# An antibody Fv against the N-terminal surface of chorismate lyase

The surface covered in this study lay near the N-terminus of chorismate lyase from Pseudoalteromonas. It comprised a short helix, its flanking loops and part of a strand from later in the chain.

Target sequence: MPLQLPLELPWLKNTQLVDVEPALSPYLLETQSLTAKLKETCDKFSVTVLANEFRNAPDALRTDLSEQVWCREVTLNCNGKAAVFGQSWLNEDACTVGMDAIGETPLGELLFTDSNWQRGTLEFLRLSTADYPALIELIAPTTGVAPERLFARRSWFKNGKAKILVCEVFISESFYD

Starting Fv: VH: QVQLQESGPGLVKPSETLSLTCTVSGFSNTYFLIHWVRQAPGKGLEWLGVIAEKGNTDYNTPFTSRLTISVDTSKNQFSLKLSSVTAADTAVYYCARSDLDDNWHWGQGTLVTVSS VL: EIVLTQSPDFQSVTPKEKVTITCRASQSIDNILHWYQQKPDQSPKLLIKHASTLLSGIPSRFSGSGSGTDFTLTINSLEAEDAATYYCQQDENLPMTFGQGTKLEIK

All structures and binding effects described here were computed, and none was measured. Binder residues carry H: or L: for the heavy or light chain and are numbered sequentially along each; target residues have no prefix. Each step was made from, and compared with, the best design so far, called the incumbent. The starting Fv could not be placed reliably on the target.

## Step 1: L:L94H

L:L94H, in CDR-L3, left predicted affinity essentially unchanged and was not kept. Neither leucine nor the more polar histidine gave a dependable model of the complex, so the comparison said little about this position.

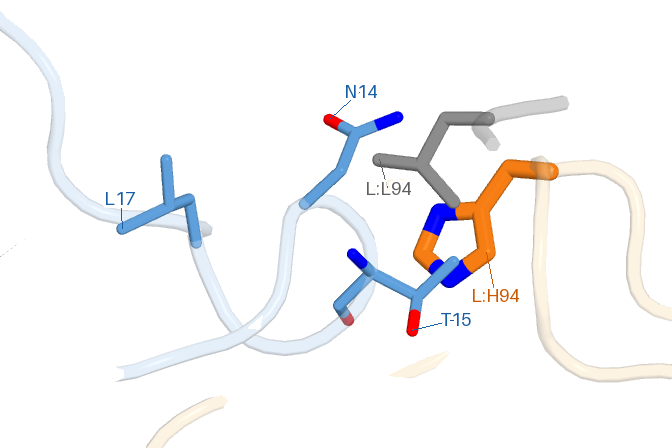
L:L94H near N14, T15 and L17, with the old side chain in gray, the new one in orange and target residues in blue. Throughout, dashed lines are the polar contacts of just the one model drawn; the description keeps to bonds found in a majority of the models.

## Step 2: L:E92S

L:E92S, also in CDR-L3, brought a predicted gain and was carried forward. The Fv now took a defined position, with the serine lightly touching N14 and T15 in the target's helix. A small, neutral side chain may have been easier to accommodate there than a long, charged one.

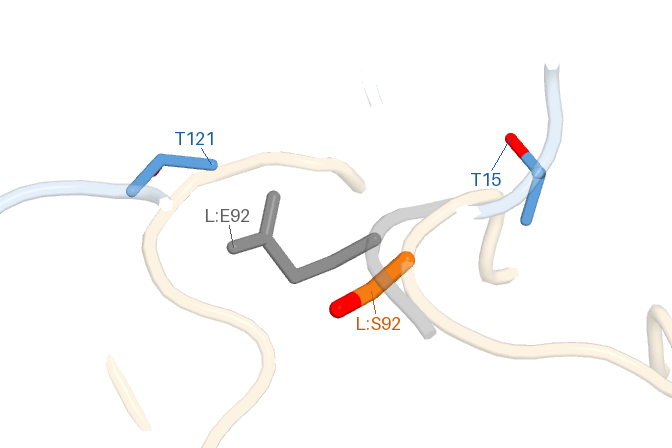
L:E92S with target residues T15 and T121.

## Step 3: H:K54D

The CDR-H2 charge reversal H:K54D produced a large predicted gain and joined the incumbent. Lysine had made no consistent contact, whereas aspartate formed a salt bridge with R126 on the target's strand.

Elsewhere, hydrogen bonds appeared between H:D58 and the backbone of D19, and between the backbone of H:L100 and Q16, while L:D30 lost its bond to T121. Offering the arginine an opposite charge probably helped seat the heavy chain as a whole.

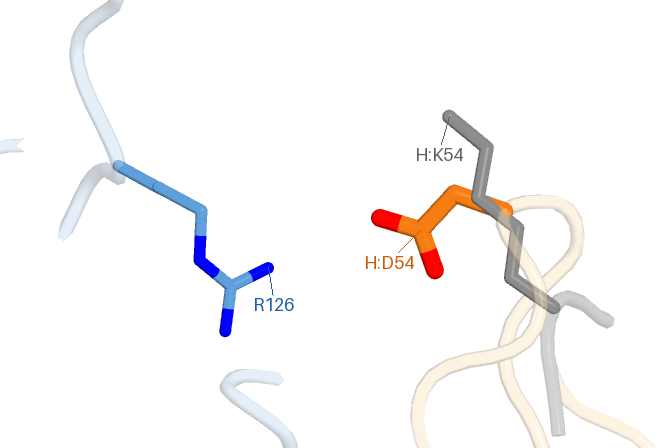
H:K54D with target residue R126.

## Step 4: L:L94I

With L:L94I, predicted affinity decreased, and leucine stayed. Both isomers rested against T15, but the variant lost the bridge from H:D54 to R126 and regained the hydrogen bond from L:D30 to T121. Isoleucine branches closer to the backbone, which may have nudged the Fv enough to disturb distant contacts.

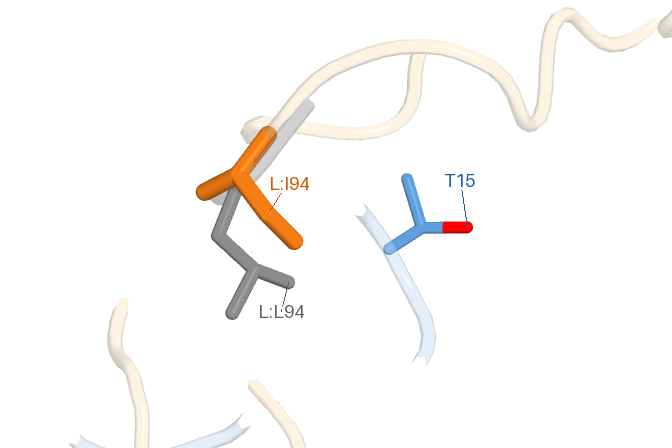
L:L94I beside target residue T15.

## Step 5: L:D91T

L:D91T, in CDR-L3, caused a large predicted loss. The aspartate had formed a salt bridge with K13 and a hydrogen bond with T15, while its backbone bonded to both. With threonine, the complex could no longer be modelled reliably, suggesting that a neutral, branched side chain could not sustain this network.

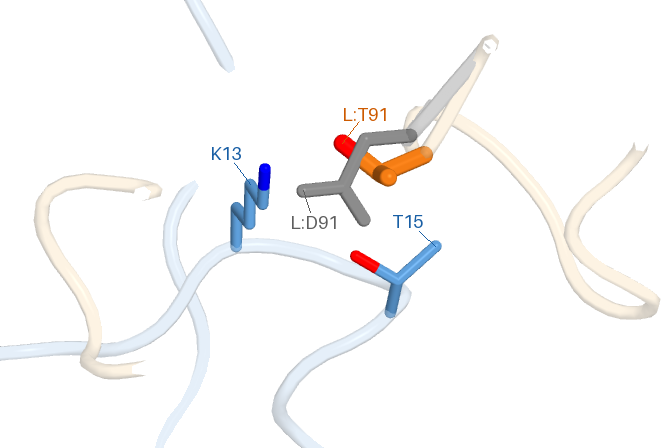
L:D91T with target residues K13 and T15, the variant overlaid on the earlier design's pose.

## Step 6: H:V50R and H:T57Y

The variant combining H:V50R and H:T57Y in CDR-H2 was predicted to bind far worse. Valine had packed against V18, and threonine had grazed V18 and D19; afterwards no trustworthy placement remained. Crowding a nonpolar contact with arginine was a plausible cause, but the tyrosine could also have contributed.

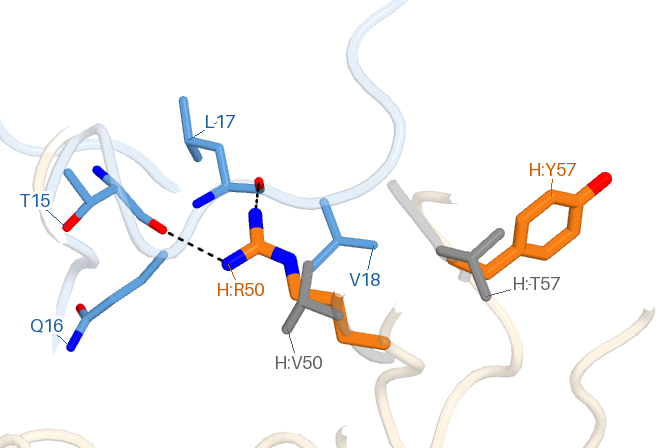
H:V50R and H:T57Y with target residues T15, Q16, L17 and V18.

## Step 7: H:D58K

H:D58K reversed a charge in CDR-H2 and gave a predicted loss. Lysine still lay against V18 but lacked the aspartate's hydrogen bond to the D19 backbone. H:D54 lost R126 and sat near the like-charged D19, and H:L100 lost its backbone bond to Q16. The returning bond from L:D30 to T121 apparently did not compensate.

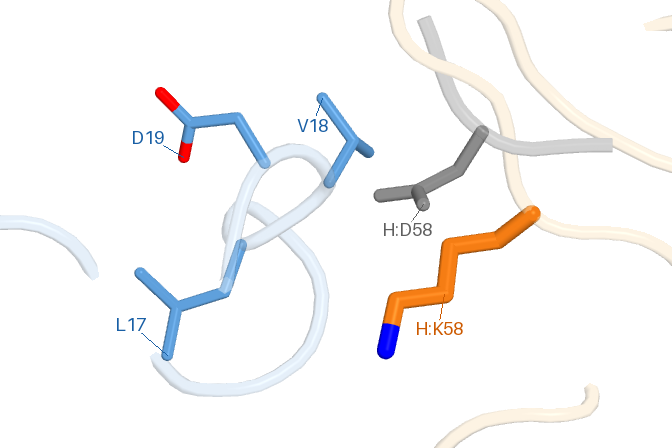
H:D58K with target residues L17, V18 and D19.

## Step 8: H:L33D and H:L100F

Predicted affinity decreased sharply when H:L33D in CDR-H1 was paired with H:L100F in CDR-H3. The leucines had covered Q16 and P10, respectively. The variant docked differently: aspartate paired with K158, while phenylalanine lay against L61, V69, L90, N91, W156 and K163, its backbone bonding to N91. These contacts seemed a poor substitute for the original site, although neither mutation could be blamed alone.

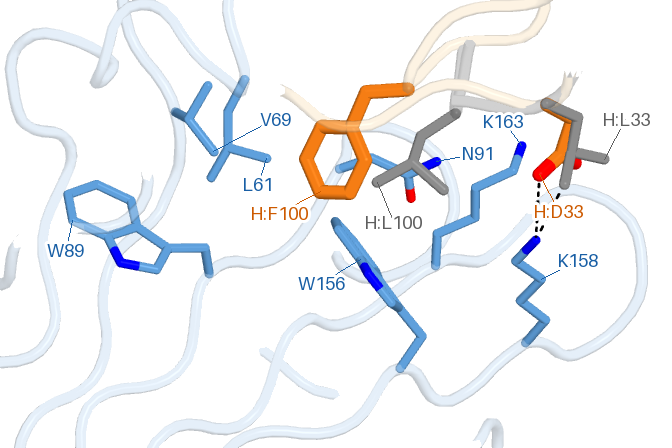
H:L100F and H:L33D with target residues including L61, V69, N91, W156 and K158, the old binder overlaid on the new pose.

## Step 9: L:L94F

A large predicted loss followed L:L94F. Where leucine had met T15, phenylalanine met Q118 in a shifted complex. The bridge from H:D54 to R126 disappeared, as did the hydrogen bonds from H:L100 and H:D102 to Q16. The ring was probably too bulky for the space beside the helix.

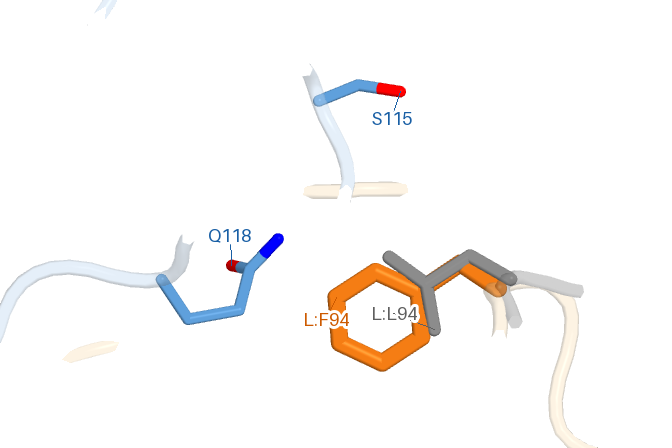
L:L94F with target residues S115 and Q118, the old binder overlaid on the new pose.

## Step 10: H:Y31H and L:S92K

Together, H:Y31H in CDR-H1 and L:S92K in CDR-L3 greatly decreased predicted affinity. Tyrosine had packed against L12 and hydrogen-bonded to the Q16 backbone, while the serine's backbone had bonded to N14. The variant had no reliable placement. Histidine's shorter reach, lysine's length and charge, or both could have been responsible.

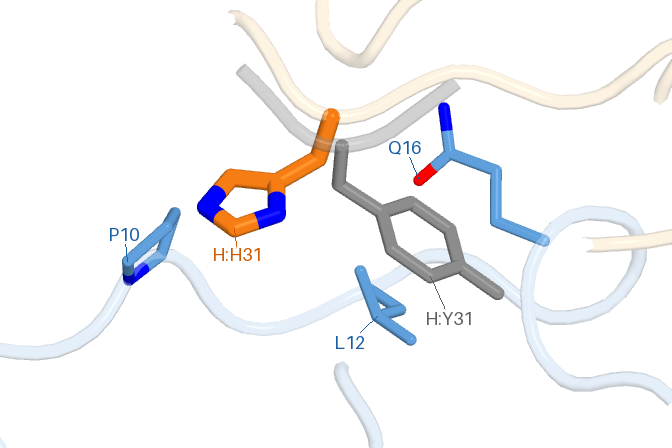
H:Y31H with target residues P10, L12 and Q16, the variant overlaid on the earlier design's pose.

## Step 11: H:D54E

The H:D54E variant was predicted to bind far worse. Glutamate preserved the charge but held neither R126 nor any other partner, and H:Y31 lost its bond to the Q16 backbone. Since one extra methylene mattered so much, the salt bridge appeared to depend on geometry as well as charge.

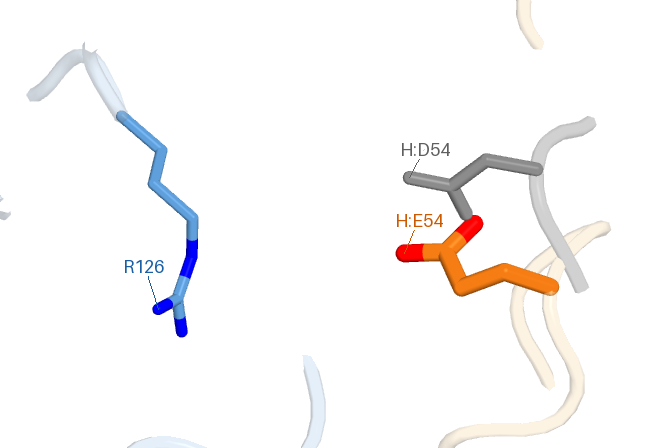
H:D54E with target residue R126.

## Step 12: H:N56G and L:I32E

H:N56G in CDR-H2 and L:I32E in CDR-L1 increased predicted affinity, and both entered the incumbent. Isoleucine had only brushed K13, whereas glutamate packed against it and formed a salt bridge. Glycine traded the asparagine's packing against D19 for a light touch on V18 and D19. The new charge pair offered the likelier explanation, but the mutations were never tested separately.

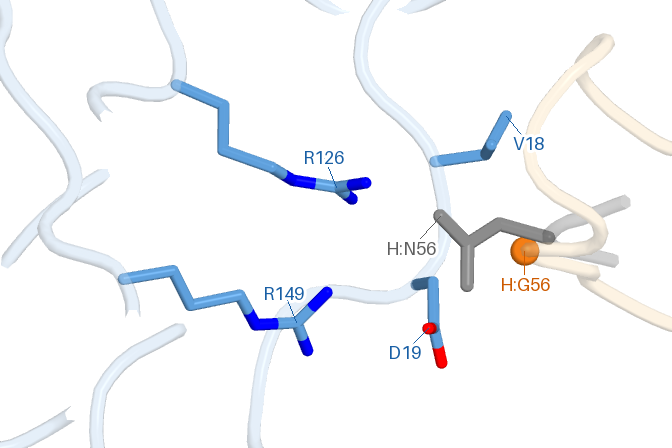
H:N56G with target residues V18, D19, R126 and R149.

## Step 13: L:N93L

L:N93L, in CDR-L3, made no appreciable difference to predicted binding and was not adopted. The polar asparagine and the nonpolar leucine both skimmed N14 and T15, probably too lightly for their chemistry to matter.

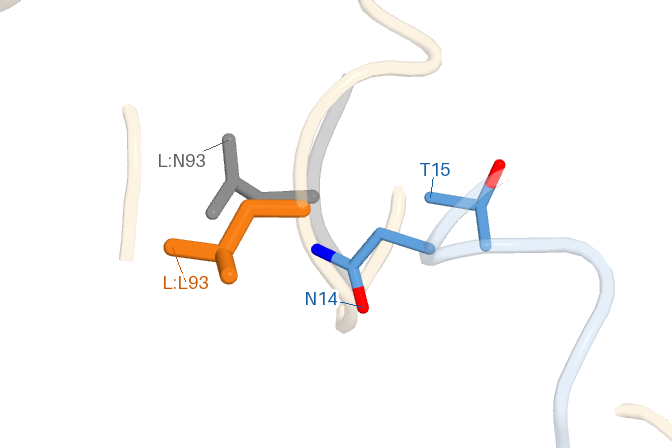
L:N93L near target residues N14 and T15.

## Step 14: H:T57H

Predicted affinity held about level with H:T57H, so the incumbent stood. Like threonine, histidine made only marginal contact with V18 and D19, suggesting room for a ring here but little for it to engage.

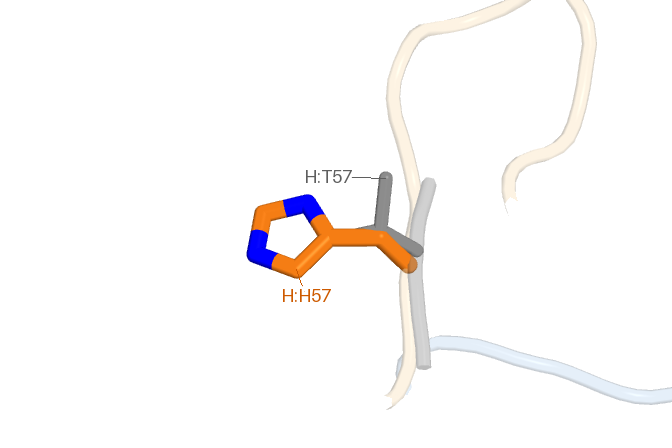
H:T57H, with no target residue near enough to be drawn.

## Step 15: H:T57R and H:D102A

Combining H:T57R with H:D102A in CDR-H3 led to a large predicted loss. Arginine remained at the fringe of V18 and D19, as threonine had. Alanine gave up the aspartate's salt bridge to K13 and hydrogen bond to Q16, and L:D91 lost a hydrogen bond to T15. The contacts pointed to the missing carboxylate, without excluding an effect of the arginine.

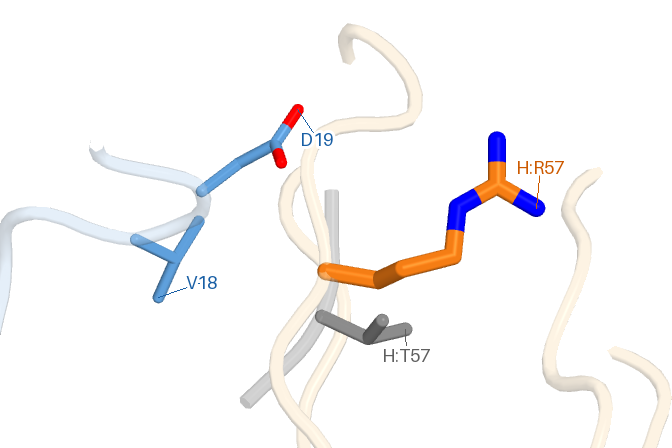
H:T57R with target residues V18 and D19.

## Step 16: H:D102S

The single mutation H:D102S decreased predicted affinity steeply. Serine hydrogen-bonded to K13, but the salt bridge and the Q16 bond were gone, and L:D91 again lost a bond to T15. This isolated the importance of H:D102, where a hydroxyl seemed unable to replace a carboxylate linking K13 and Q16.

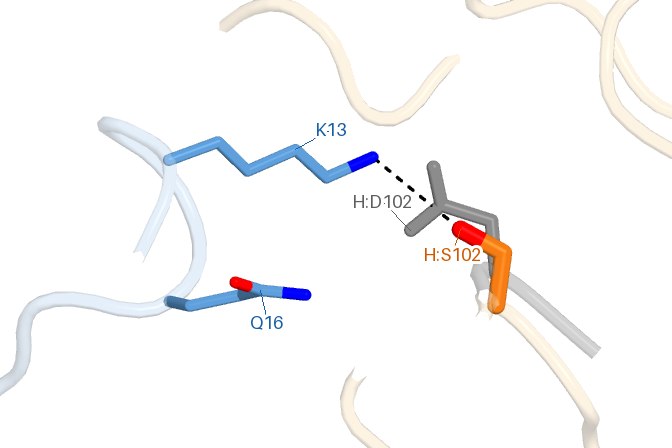
H:D102S with target residues K13 and Q16.

## Step 17: L:N93I

The L:N93I variant was predicted to bind about as well as the incumbent and was set aside. Isoleucine, like asparagine and leucine, scarcely reached N14 and T15, consistent with a tolerant position at the edge of the interface.

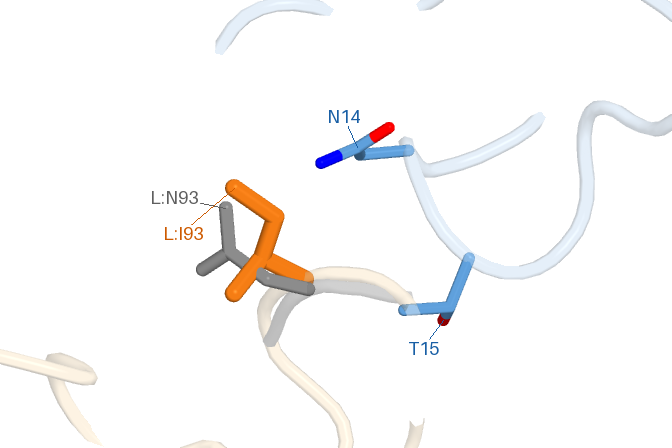
L:N93I near target residues N14 and T15.

## The resulting design

The best design was the incumbent from step 12, carrying L:E92S, H:K54D, H:N56G and L:I32E. It was predicted to bind far better than the start, with a confidently modelled interface.

Final Fv: VH: QVQLQESGPGLVKPSETLSLTCTVSGFSNTYFLIHWVRQAPGKGLEWLGVIAEDGGTDYNTPFTSRLTISVDTSKNQFSLKLSSVTAADTAVYYCARSDLDDNWHWGQGTLVTVSS VL: EIVLTQSPDFQSVTPKEKVTITCRASQSIDNELHWYQQKPDQSPKLLIKHASTLLSGIPSRFSGSGSGTDFTLTINSLEAEDAATYYCQQDSNLPMTFGQGTKLEIK

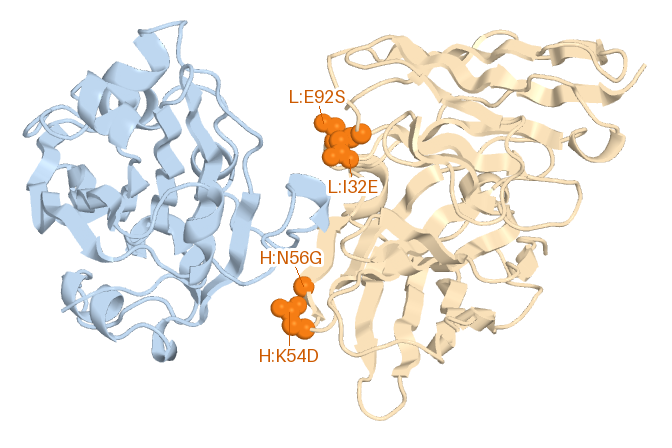
The whole final complex, with the target in pale blue, the binder in pale orange and side chains that differ from the start as orange spheres.

## What this target asked of a binder

The predictions favored precisely placed acids facing the target's basic residues. L:D91 and H:D102 paired with K13 while also bonding to T15 and Q16, respectively. L:E32 joined them at K13, although its benefit was seen only alongside H:N56G. Opposite R126, H:D54 was strongly preferred to either glutamate or lysine.

Around these charges, the favored interface combined close packing with backbone hydrogen bonds. The aromatic H:Y31 covered L12 and bonded to the Q16 backbone, H:D58 held the D19 backbone, and the small L:S92 bonded to N14 through its own. Nonpolar side chains completed the fit: H:L100 on P10, H:L33 on Q16, and L:L94 and L:M96 on T15.

The single substitutions tried at L:N93 and H:T57 made little predicted difference. The models disfavored neutralizing L:D91 or H:D102, reversing the charge of H:D58, lengthening H:D54, and replacing L:L94 with the β-branched isoleucine or the bulkier phenylalanine.